Changing an antibody Fv against phosphoribosyl-AMP cyclohydrolase

Target, a bacterial phosphoribosyl-AMP cyclohydrolase: MISEQEVLEAQKEWAYHIINIGKLYLKKGNYKAEAKNFVSNLYAYEISNVLFKPTLGSKKQFRYDFEDALSYFIGGSVKEDKGFAIKPWKQIRFGQRKFIILEQIALVMGNYYFLETGQKKEIKVEYTFGYIKNNSGKLLINLHHSSLPYKNDFIN

Starting antibody: VH: QVQLQQSGAELARPGASVKLSCKASGYTSIYDDFNWVKQRTGQGLEWIGEISPYFGNAYYNEKFKGKATLTADKSSSTAYMQLSSLTSEDSAVYFCTRGTVILDENDKPGDYWGQGTLVTVSA VL: QAVVTQESALTTSPGETVTLTCRSSTGADISKYFANWVQEKPDHLFTGLIGGTSNRLPGVPARFSGSLIGDKAALTITGAQTEDEAIYFCALEKLTSWVFGGGTKLTVL

A model of the two together, with the target as the first chain:
Amino acid sequence: MISEQEVLEAQKEWAYHIINIGKLYLKKGNYKAEAKNFVSNLYAYEISNVLFKPTLGSKKQFRYDFEDALSYFIGGSVKEDKGFAIKPWKQIRFGQRKFIILEQIALVMGNYYFLETGQKKEIKVEYTFGYIKNNSGKLLINLHHSSLPYKNDFIN
Amino acid sequence: QVQLQQSGAELARPGASVKLSCKASGYTSIYDDFNWVKQRTGQGLEWIGEISPYFGNAYYNEKFKGKATLTADKSSSTAYMQLSSLTSEDSAVYFCTRGTVILDENDKPGDYWGQGTLVTVSA
Amino acid sequence: QAVVTQESALTTSPGETVTLTCRSSTGADISKYFANWVQEKPDHLFTGLIGGTSNRLPGVPARFSGSLIGDKAALTITGAQTEDEAIYFCALEKLTSWVFGGGTKLTVL
């Protein structure tokens, strides 16, 4: 069975990897190997379809395979990608969130807030994460939708 | 809330090694890193490096590469620093610190300091 | 070797407001760092005061606050007390490294 606590820990793990990829990038370490490990170990691409729409994906909105997801986080195969994880980020804060826990699937929706190194203001982002367990009982992401809150910027 | 307890004072001879420890207690997370800082008497503070208990990797100030080796045991929330090939320049008080970078709505950023460990290197 | 510059000494009186500052002497934009403030009292008693430029740490008196002022990070003590006599270090934090200033000795007379 999946618990809310397991989902909370999976979200912290995701955020910690994002921050660490950025640290490696700044130190000129092997951030690409870390990013490959991050996607392969936290996203369910090897065992399931993964529904991934990242915030900054505009032309290739959906990242249905491993290489397109990796490109989003560090740049590469998808030309528009600047590497979300190599911005880099100093701090990630999770706000209030709501869960739907089913026997084999967990969904969570809420806000996360990203603080770029050297900036004082957080960037507020919306997410939905979905999780399934692999054979060893680890939660893997099979749904990740992320977007900025709607801006009433006068659509003209 | 979070407390960092460091190991006791060390007296060592030139050329020896010492291993310092720093144990976190209270509400702790394996997703937070330990940092080590050196203070020589009458001098300012120098950052030595950072260790991730989760990843097991360390980042060093170039000045301390080869001098300091950082390790951690995430199951006991303990970080270690080994100082090798000791000289009189290594006589100092060494501090561990811990800050948080991943927060829930009820968490506050932390910058917790241990009490320090005096290392004295004498002939 | 980045240099972080602080006032070497400041004098204030009980009840006064005093501001300590911290900047990078290499011209780096201070807004691209987090400034942390640490108090040192006699016998190497270090207490963290401010993390993340403006976040007062648990247990720190409300008279301590952190901010950015122009190209400097600032620690402000509103209503200084005699026990605030100490050395105050600024540490500028990049993602994976820290550079400390030389410390400001605050005297409260």

H: marks the antibody's heavy chain and L: its light chain; target residues have no prefix. Numbering is sequential along each chain. All structures and outcomes here come from computational prediction, not measurement.

The site combines a helical face, including K12, Y16 and K23, with a strand running from K90 to R97 and nearby loops. The heavy chain's CDR-H1 and CDR-H2 loops meet the helical face, while CDR-H3 pairs its backbone with the strand. The light chain reaches K27, K90 and the region around G118. Each trial alters the incumbent, the best design so far, and is compared with it.

Problem 1. Would H:G110S be expected to raise or lower binding?

Solution. Neither; it would likely leave binding unchanged. Neither glycine nor serine keeps a contact with the target from this CDR-H3 position, so the added hydroxyl has no evident partner there. The starting design remains the incumbent.

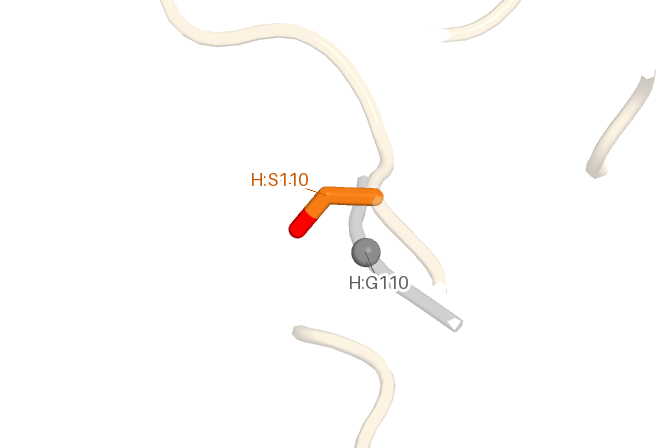
H:G110S, with no target residue near enough to draw; close-ups show old side chains in gray, new ones in orange and target residues in blue. The close-ups each come from a single predicted structure, whose polar contacts are dashed; the text follows the consensus of the predictions, so the two can differ.

Problem 2. Up, down or flat: predicted binding after H:Y54L/H:I102V?

Solution. Down. In CDR-H2, H:Y54 lies against E13, Y16 and H17 and hydrogen-bonds to E13 and H17. Leucine has no hydroxyl and keeps only Y16. In CDR-H3, valine retains isoleucine's neighbours K12, A15, Y16 and F94. New hydrogen bonds from H:Y27 and H:Y31 apparently do not compensate. The lost tyrosine bonds are a plausible cause, though the smaller valine may contribute. Both changes are dropped.

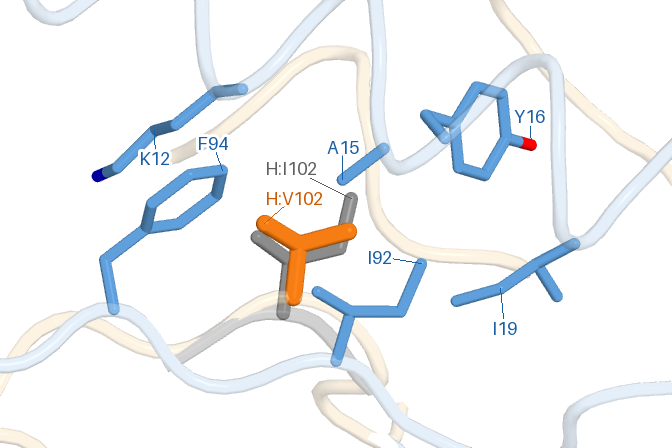
H:I102V among K12, A15, Y16 and F94.

Problem 3. How does L:L95V compare with the incumbent in predicted affinity?

Solution. It matches it closely. The CDR-L3 leucine touches K23, L26, P88 and K90, whereas the shorter valine reaches only L26. The other contacts seem to add little here. Leucine stays.

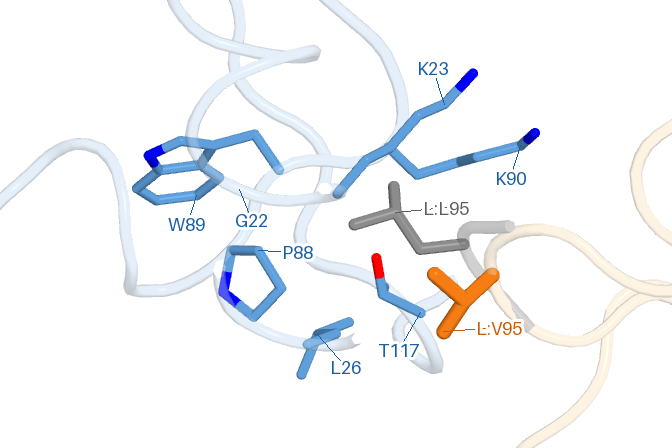
L:L95V near K23, L26, P88 and K90.

Problem 4. Predict the effect of H:Y54L/H:I102L on complex formation.

Solution. It is predicted to be strongly disfavoured. The variant cannot be placed reliably on the target, so its contacts are unknown. Only H:102 differs from the milder setback of trial 2. With H:Y54L present, then, valine serves better than leucine, perhaps because branching next to the backbone suits the space between helix and strand. Neither change is kept.

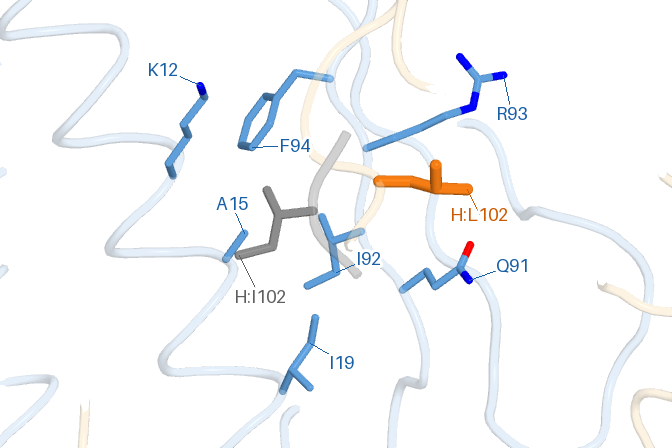
H:I102L beside K12, A15, I19 and F94.

Problem 5. Should H:I102P/H:E105P raise or lower binding?

Solution. Lower it sharply, most likely. No dependable arrangement of the complex emerges. Besides the packing of H:I102, the incumbent has H:E105 bonding to the F94 backbone and to Q96. Proline lacks a backbone NH and restricts the chain, so either change could upset the strand pairing. Both are discarded.

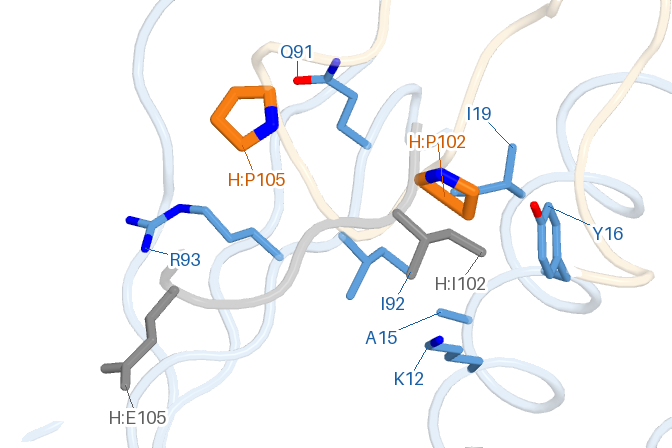
H:I102P/H:E105P with K12, Y16, I92 and R93.

Problem 6. Up, down or flat: predicted binding after H:Y31H/L:Y33F?

Solution. Far down. Histidine in CDR-H1 keeps tyrosine's contacts with K12, E13 and Y16. In CDR-L1, phenylalanine loses a glancing contact with G118. Elsewhere, L:L95 leaves P88 and K90, and H:Y27 bonds to K12. These modest shifts do not explain so large a fall or single out either change. The incumbent stands.

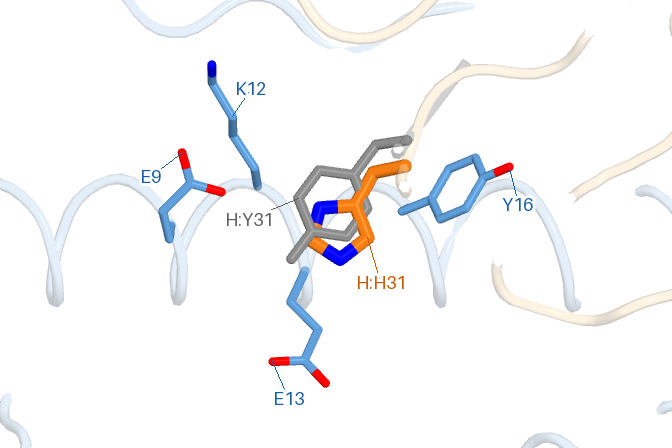
H:Y31H beside E9, K12, E13 and Y16.

Problem 7. How does H:V101L/H:E105S compare in predicted affinity?

Solution. It is about level. The longer leucine keeps valine's I19 contact and backbone bond to I92, and adds Y16. H:T100 also gains a bond to Q91. Serine, however, gives up glutamate's hydrogen bonds and only brushes F94. Gains and losses may cancel, or all may be minor. Neither change is adopted.

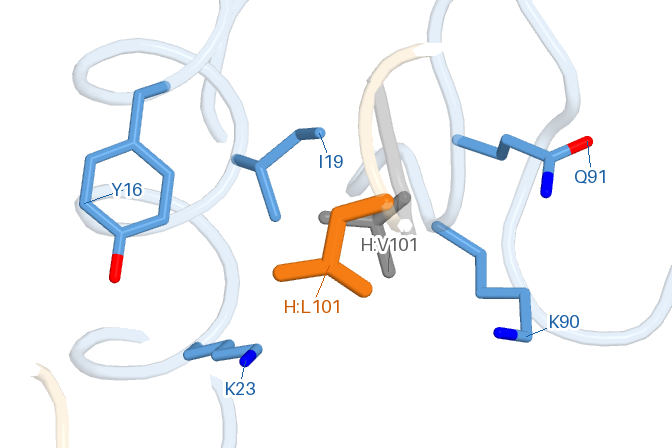
H:V101L near Y16, I19 and K23.

Problem 8. Predict the effect of H:I30A/H:D104R on complex formation.

Solution. It is predicted to be heavily disfavoured, and the binding geometry becomes uncertain. H:I30 only grazes Y16 in the incumbent, whereas H:D104 forms a salt bridge with R97. Arginine would put like charges together, making it the likelier cause, although alanine could also unsettle CDR-H1. Both are dropped.

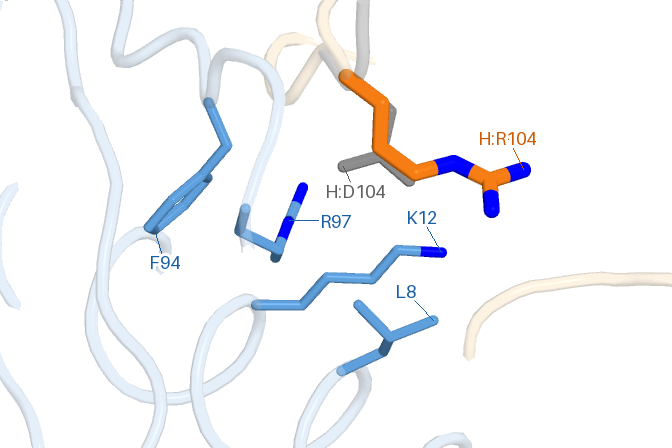
H:D104R near K12, F94 and R97.

Problem 9. Would H:I102E/H:E105Q be expected to raise or lower binding?

Solution. Lower it greatly, most likely. The modelled complex is too uncertain to read contacts from. Glutamine resembles the glutamate it replaces, but H:I102E brings a charge to the largely nonpolar patch of A15, Y16 and F94. That could be costly, though the pair cannot prove it. The incumbent is retained.

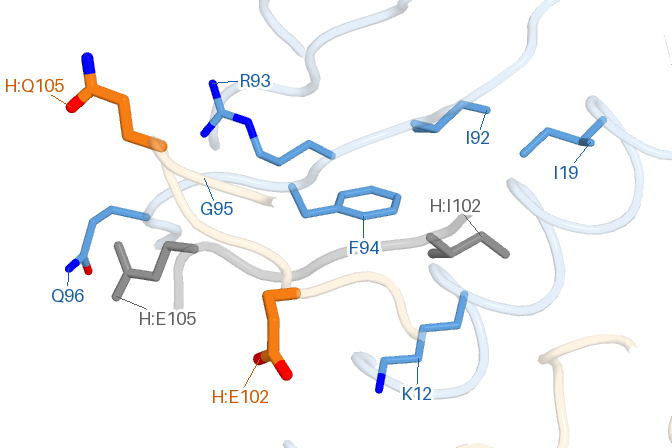
H:I102E/H:E105Q laid onto the earlier design's pose, near K12, I19, F94 and Q96.

Problem 10. Up, down or flat: predicted binding after H:Y31F?

Solution. Up. Removing the hydroxyl leaves the ring against the same K12, E13 and Y16, so the contacts do not account for the gain. H:Y31F enters the incumbent.

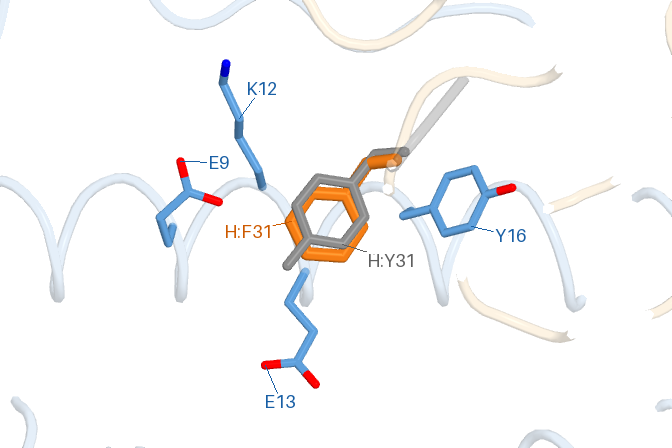
H:Y31F with E9, K12, E13 and Y16.

Problem 11. How does H:E105V compare with the incumbent in predicted affinity?

Solution. The two are close. In this incumbent, glutamate simply rests against Q96. Valine, which favours extended backbones, touches G95 and Q96 and restores the backbone bond to F94. That brings no clear advantage, but suggests the negative charge is dispensable. The change is not kept.

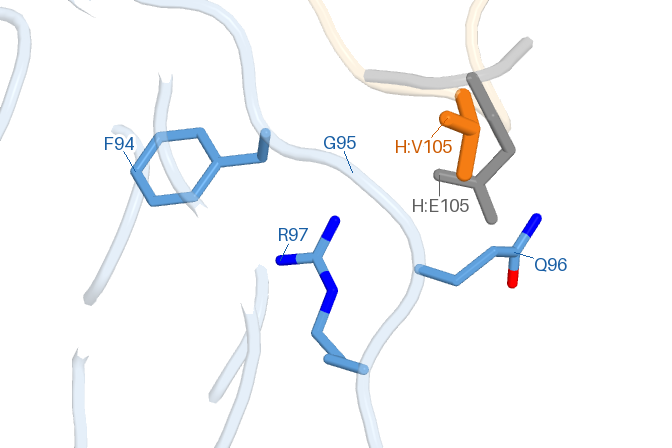
H:E105V alongside F94, G95, Q96 and R97.

Problem 12. Predict the effect of H:I102F on complex formation.

Solution. It is predicted to be strongly disfavoured, with no trustworthy placement on the target. This single change shows that hydrophobicity is not enough. The rigid ring is probably too bulky for isoleucine's place among K12, A15, Y16 and F94. Isoleucine stays.

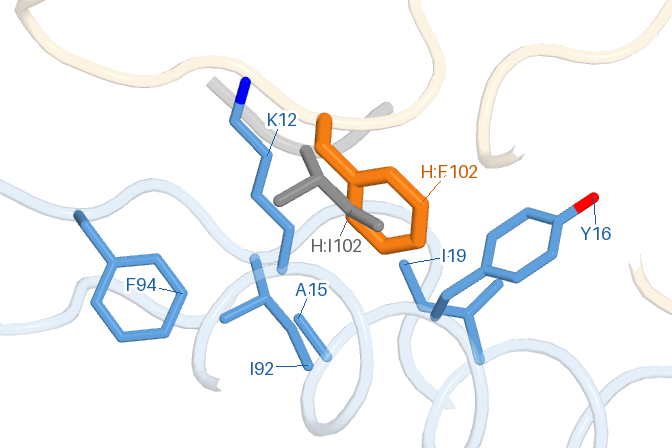
H:I102F among K12, A15, Y16, I19 and F94.

Problem 13. Should L:E93D/L:T96I raise or lower binding?

Solution. Raise it, most likely. In CDR-L3, the shorter aspartate gives up glutamate's salt bridge with K90. Isoleucine keeps threonine's contacts with K23 and K27, and may better suit their nonpolar stems. L:L95 leaves K23, but CDR-L1 engages more: L:K32 gains a backbone bond to K90 and touches T117, and L:F34 reaches Q91. Either change could be responsible, and both join H:Y31F in the incumbent.

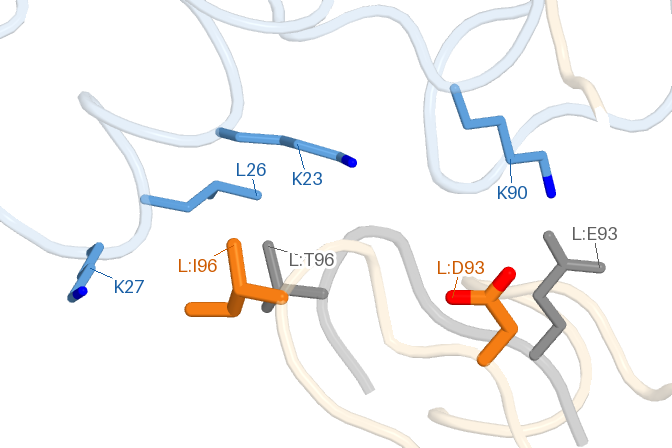
L:E93D/L:T96I near K23, L26, K27 and K90.

Problem 14. Up, down or flat: predicted binding after H:F31Y/H:E105V?

Solution. Up. The restored tyrosine keeps the ring's contacts and adds a hydrogen bond to E9 and a backbone bond to Y16. Valine turns glutamate's faint strand contacts into a backbone bond with F94 and packing against G95. CDR-H3 also shifts: H:V101 trades I19 and its I92 bond for Y16, while H:I102 meets Q91 and R93. Trials 10 and 11 would not forecast this gain, so it may depend on the pairing or on the altered light chain. Both changes are carried forward.

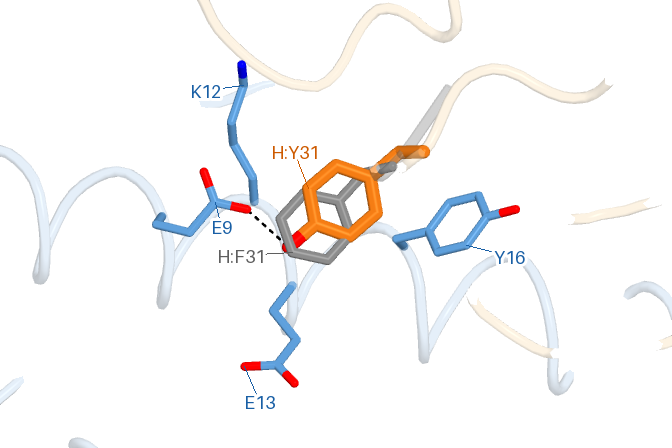
H:F31Y beside E9, K12, E13 and Y16.

Problem 15. How does L:Y33Q compare in predicted affinity?

Solution. It falls far short. L:Y33 now lies against T117 and makes a backbone bond to K90. Glutamine holds neither contact, and neighbouring L:K32 loses the same two. New contacts, including a salt bridge from L:D93 to K90, do not make up the loss. Tyrosine may help hold CDR-L1 in position, and it stays.

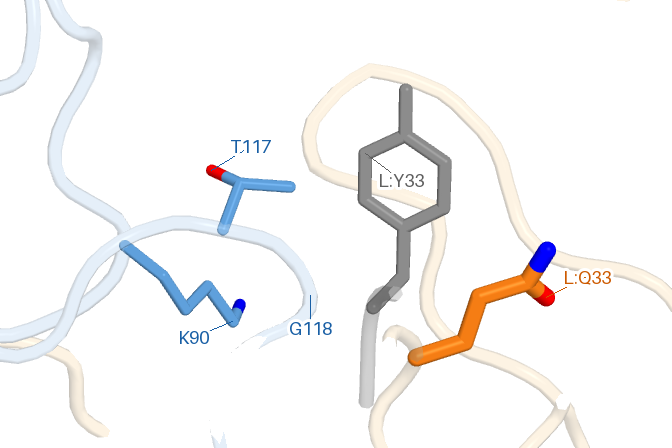
L:Y33Q near K90, T117 and G118.

Problem 16. Predict the effect of L:L95D/L:I96Q on complex formation.

Solution. It is predicted to be greatly disfavoured. Aspartate exchanges leucine's packing against L26 and K90 for a backbone bond to K27. Glutamine keeps K23 but loses L26 and K27. Farther away, H:Y31 releases E9 and H:V101 returns to I19 and I92. Despite its lysines, this patch seems to prefer nonpolar partners, though the two changes cannot be separated. Neither is kept.

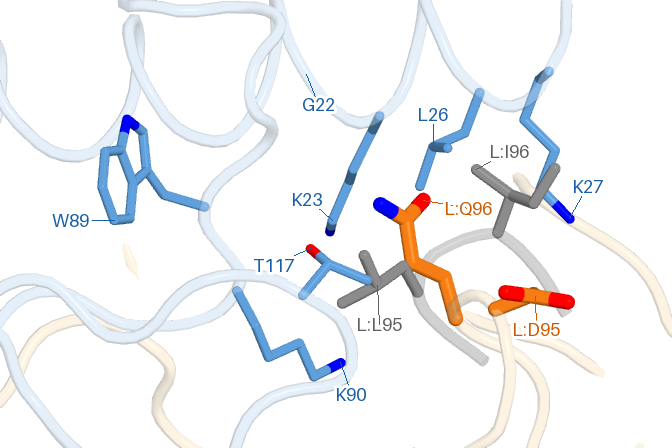
L:L95D/L:I96Q near K23, L26, K27 and K90.

The best design comes from trial 14. It carries H:E105V/L:E93D/L:T96I, with H:31 back to tyrosine. Its interface is modelled with confidence, and it is predicted to bind far better than the start.

Final antibody: VH: QVQLQQSGAELARPGASVKLSCKASGYTSIYDDFNWVKQRTGQGLEWIGEISPYFGNAYYNEKFKGKATLTADKSSSTAYMQLSSLTSEDSAVYFCTRGTVILDVNDKPGDYWGQGTLVTVSA VL: QAVVTQESALTTSPGETVTLTCRSSTGADISKYFANWVQEKPDHLFTGLIGGTSNRLPGVPARFSGSLIGDKAALTITGAQTEDEAIYFCALDKLISWVFGGGTKLTVL

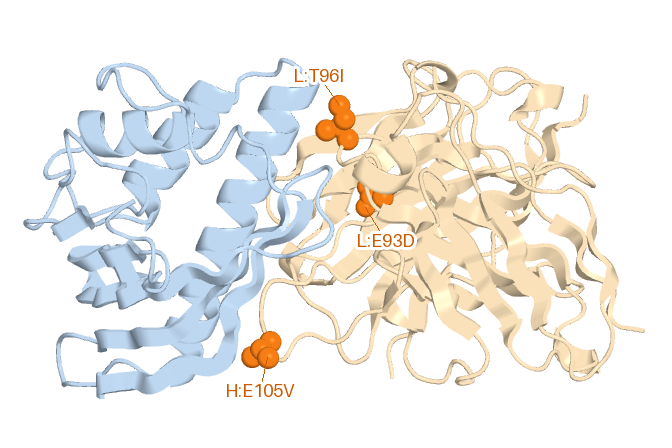
The final complex, with the target in pale blue, the antibody in pale orange and side chains that differ from the start as orange spheres.

On the helical face, the predictions favor aromatic residues around Y16: tyrosine at H:54, bonding to E13 and H17, and tyrosine or phenylalanine at H:31, depending on the background. H:F55 and the salt bridges from H:D33 and H:E50 to K23 persist but are untested.

Along the strand, they favor a CDR-H3 that pairs its backbone with F94, with isoleucine at H:102, aspartate at H:104 facing R97, and valine at H:105 alongside H:Y31. In the final model, H:L103 occupies the K12, A15 and Y16 patch first held by H:I102. In the light chain, they favor tyrosine at L:33 and aliphatic side chains at L:95 and L:96 around L26, with L:I96 accompanied by L:D93; a salt bridge to K90 appears unnecessary.

They argue against phenylalanine at H:102 and glutamine at L:33. On the weaker evidence of paired changes, they also discourage leucine or charge at H:102, prolines along the strand, a positive charge facing R97, leucine at H:54, and polar replacements at L:95 and L:96.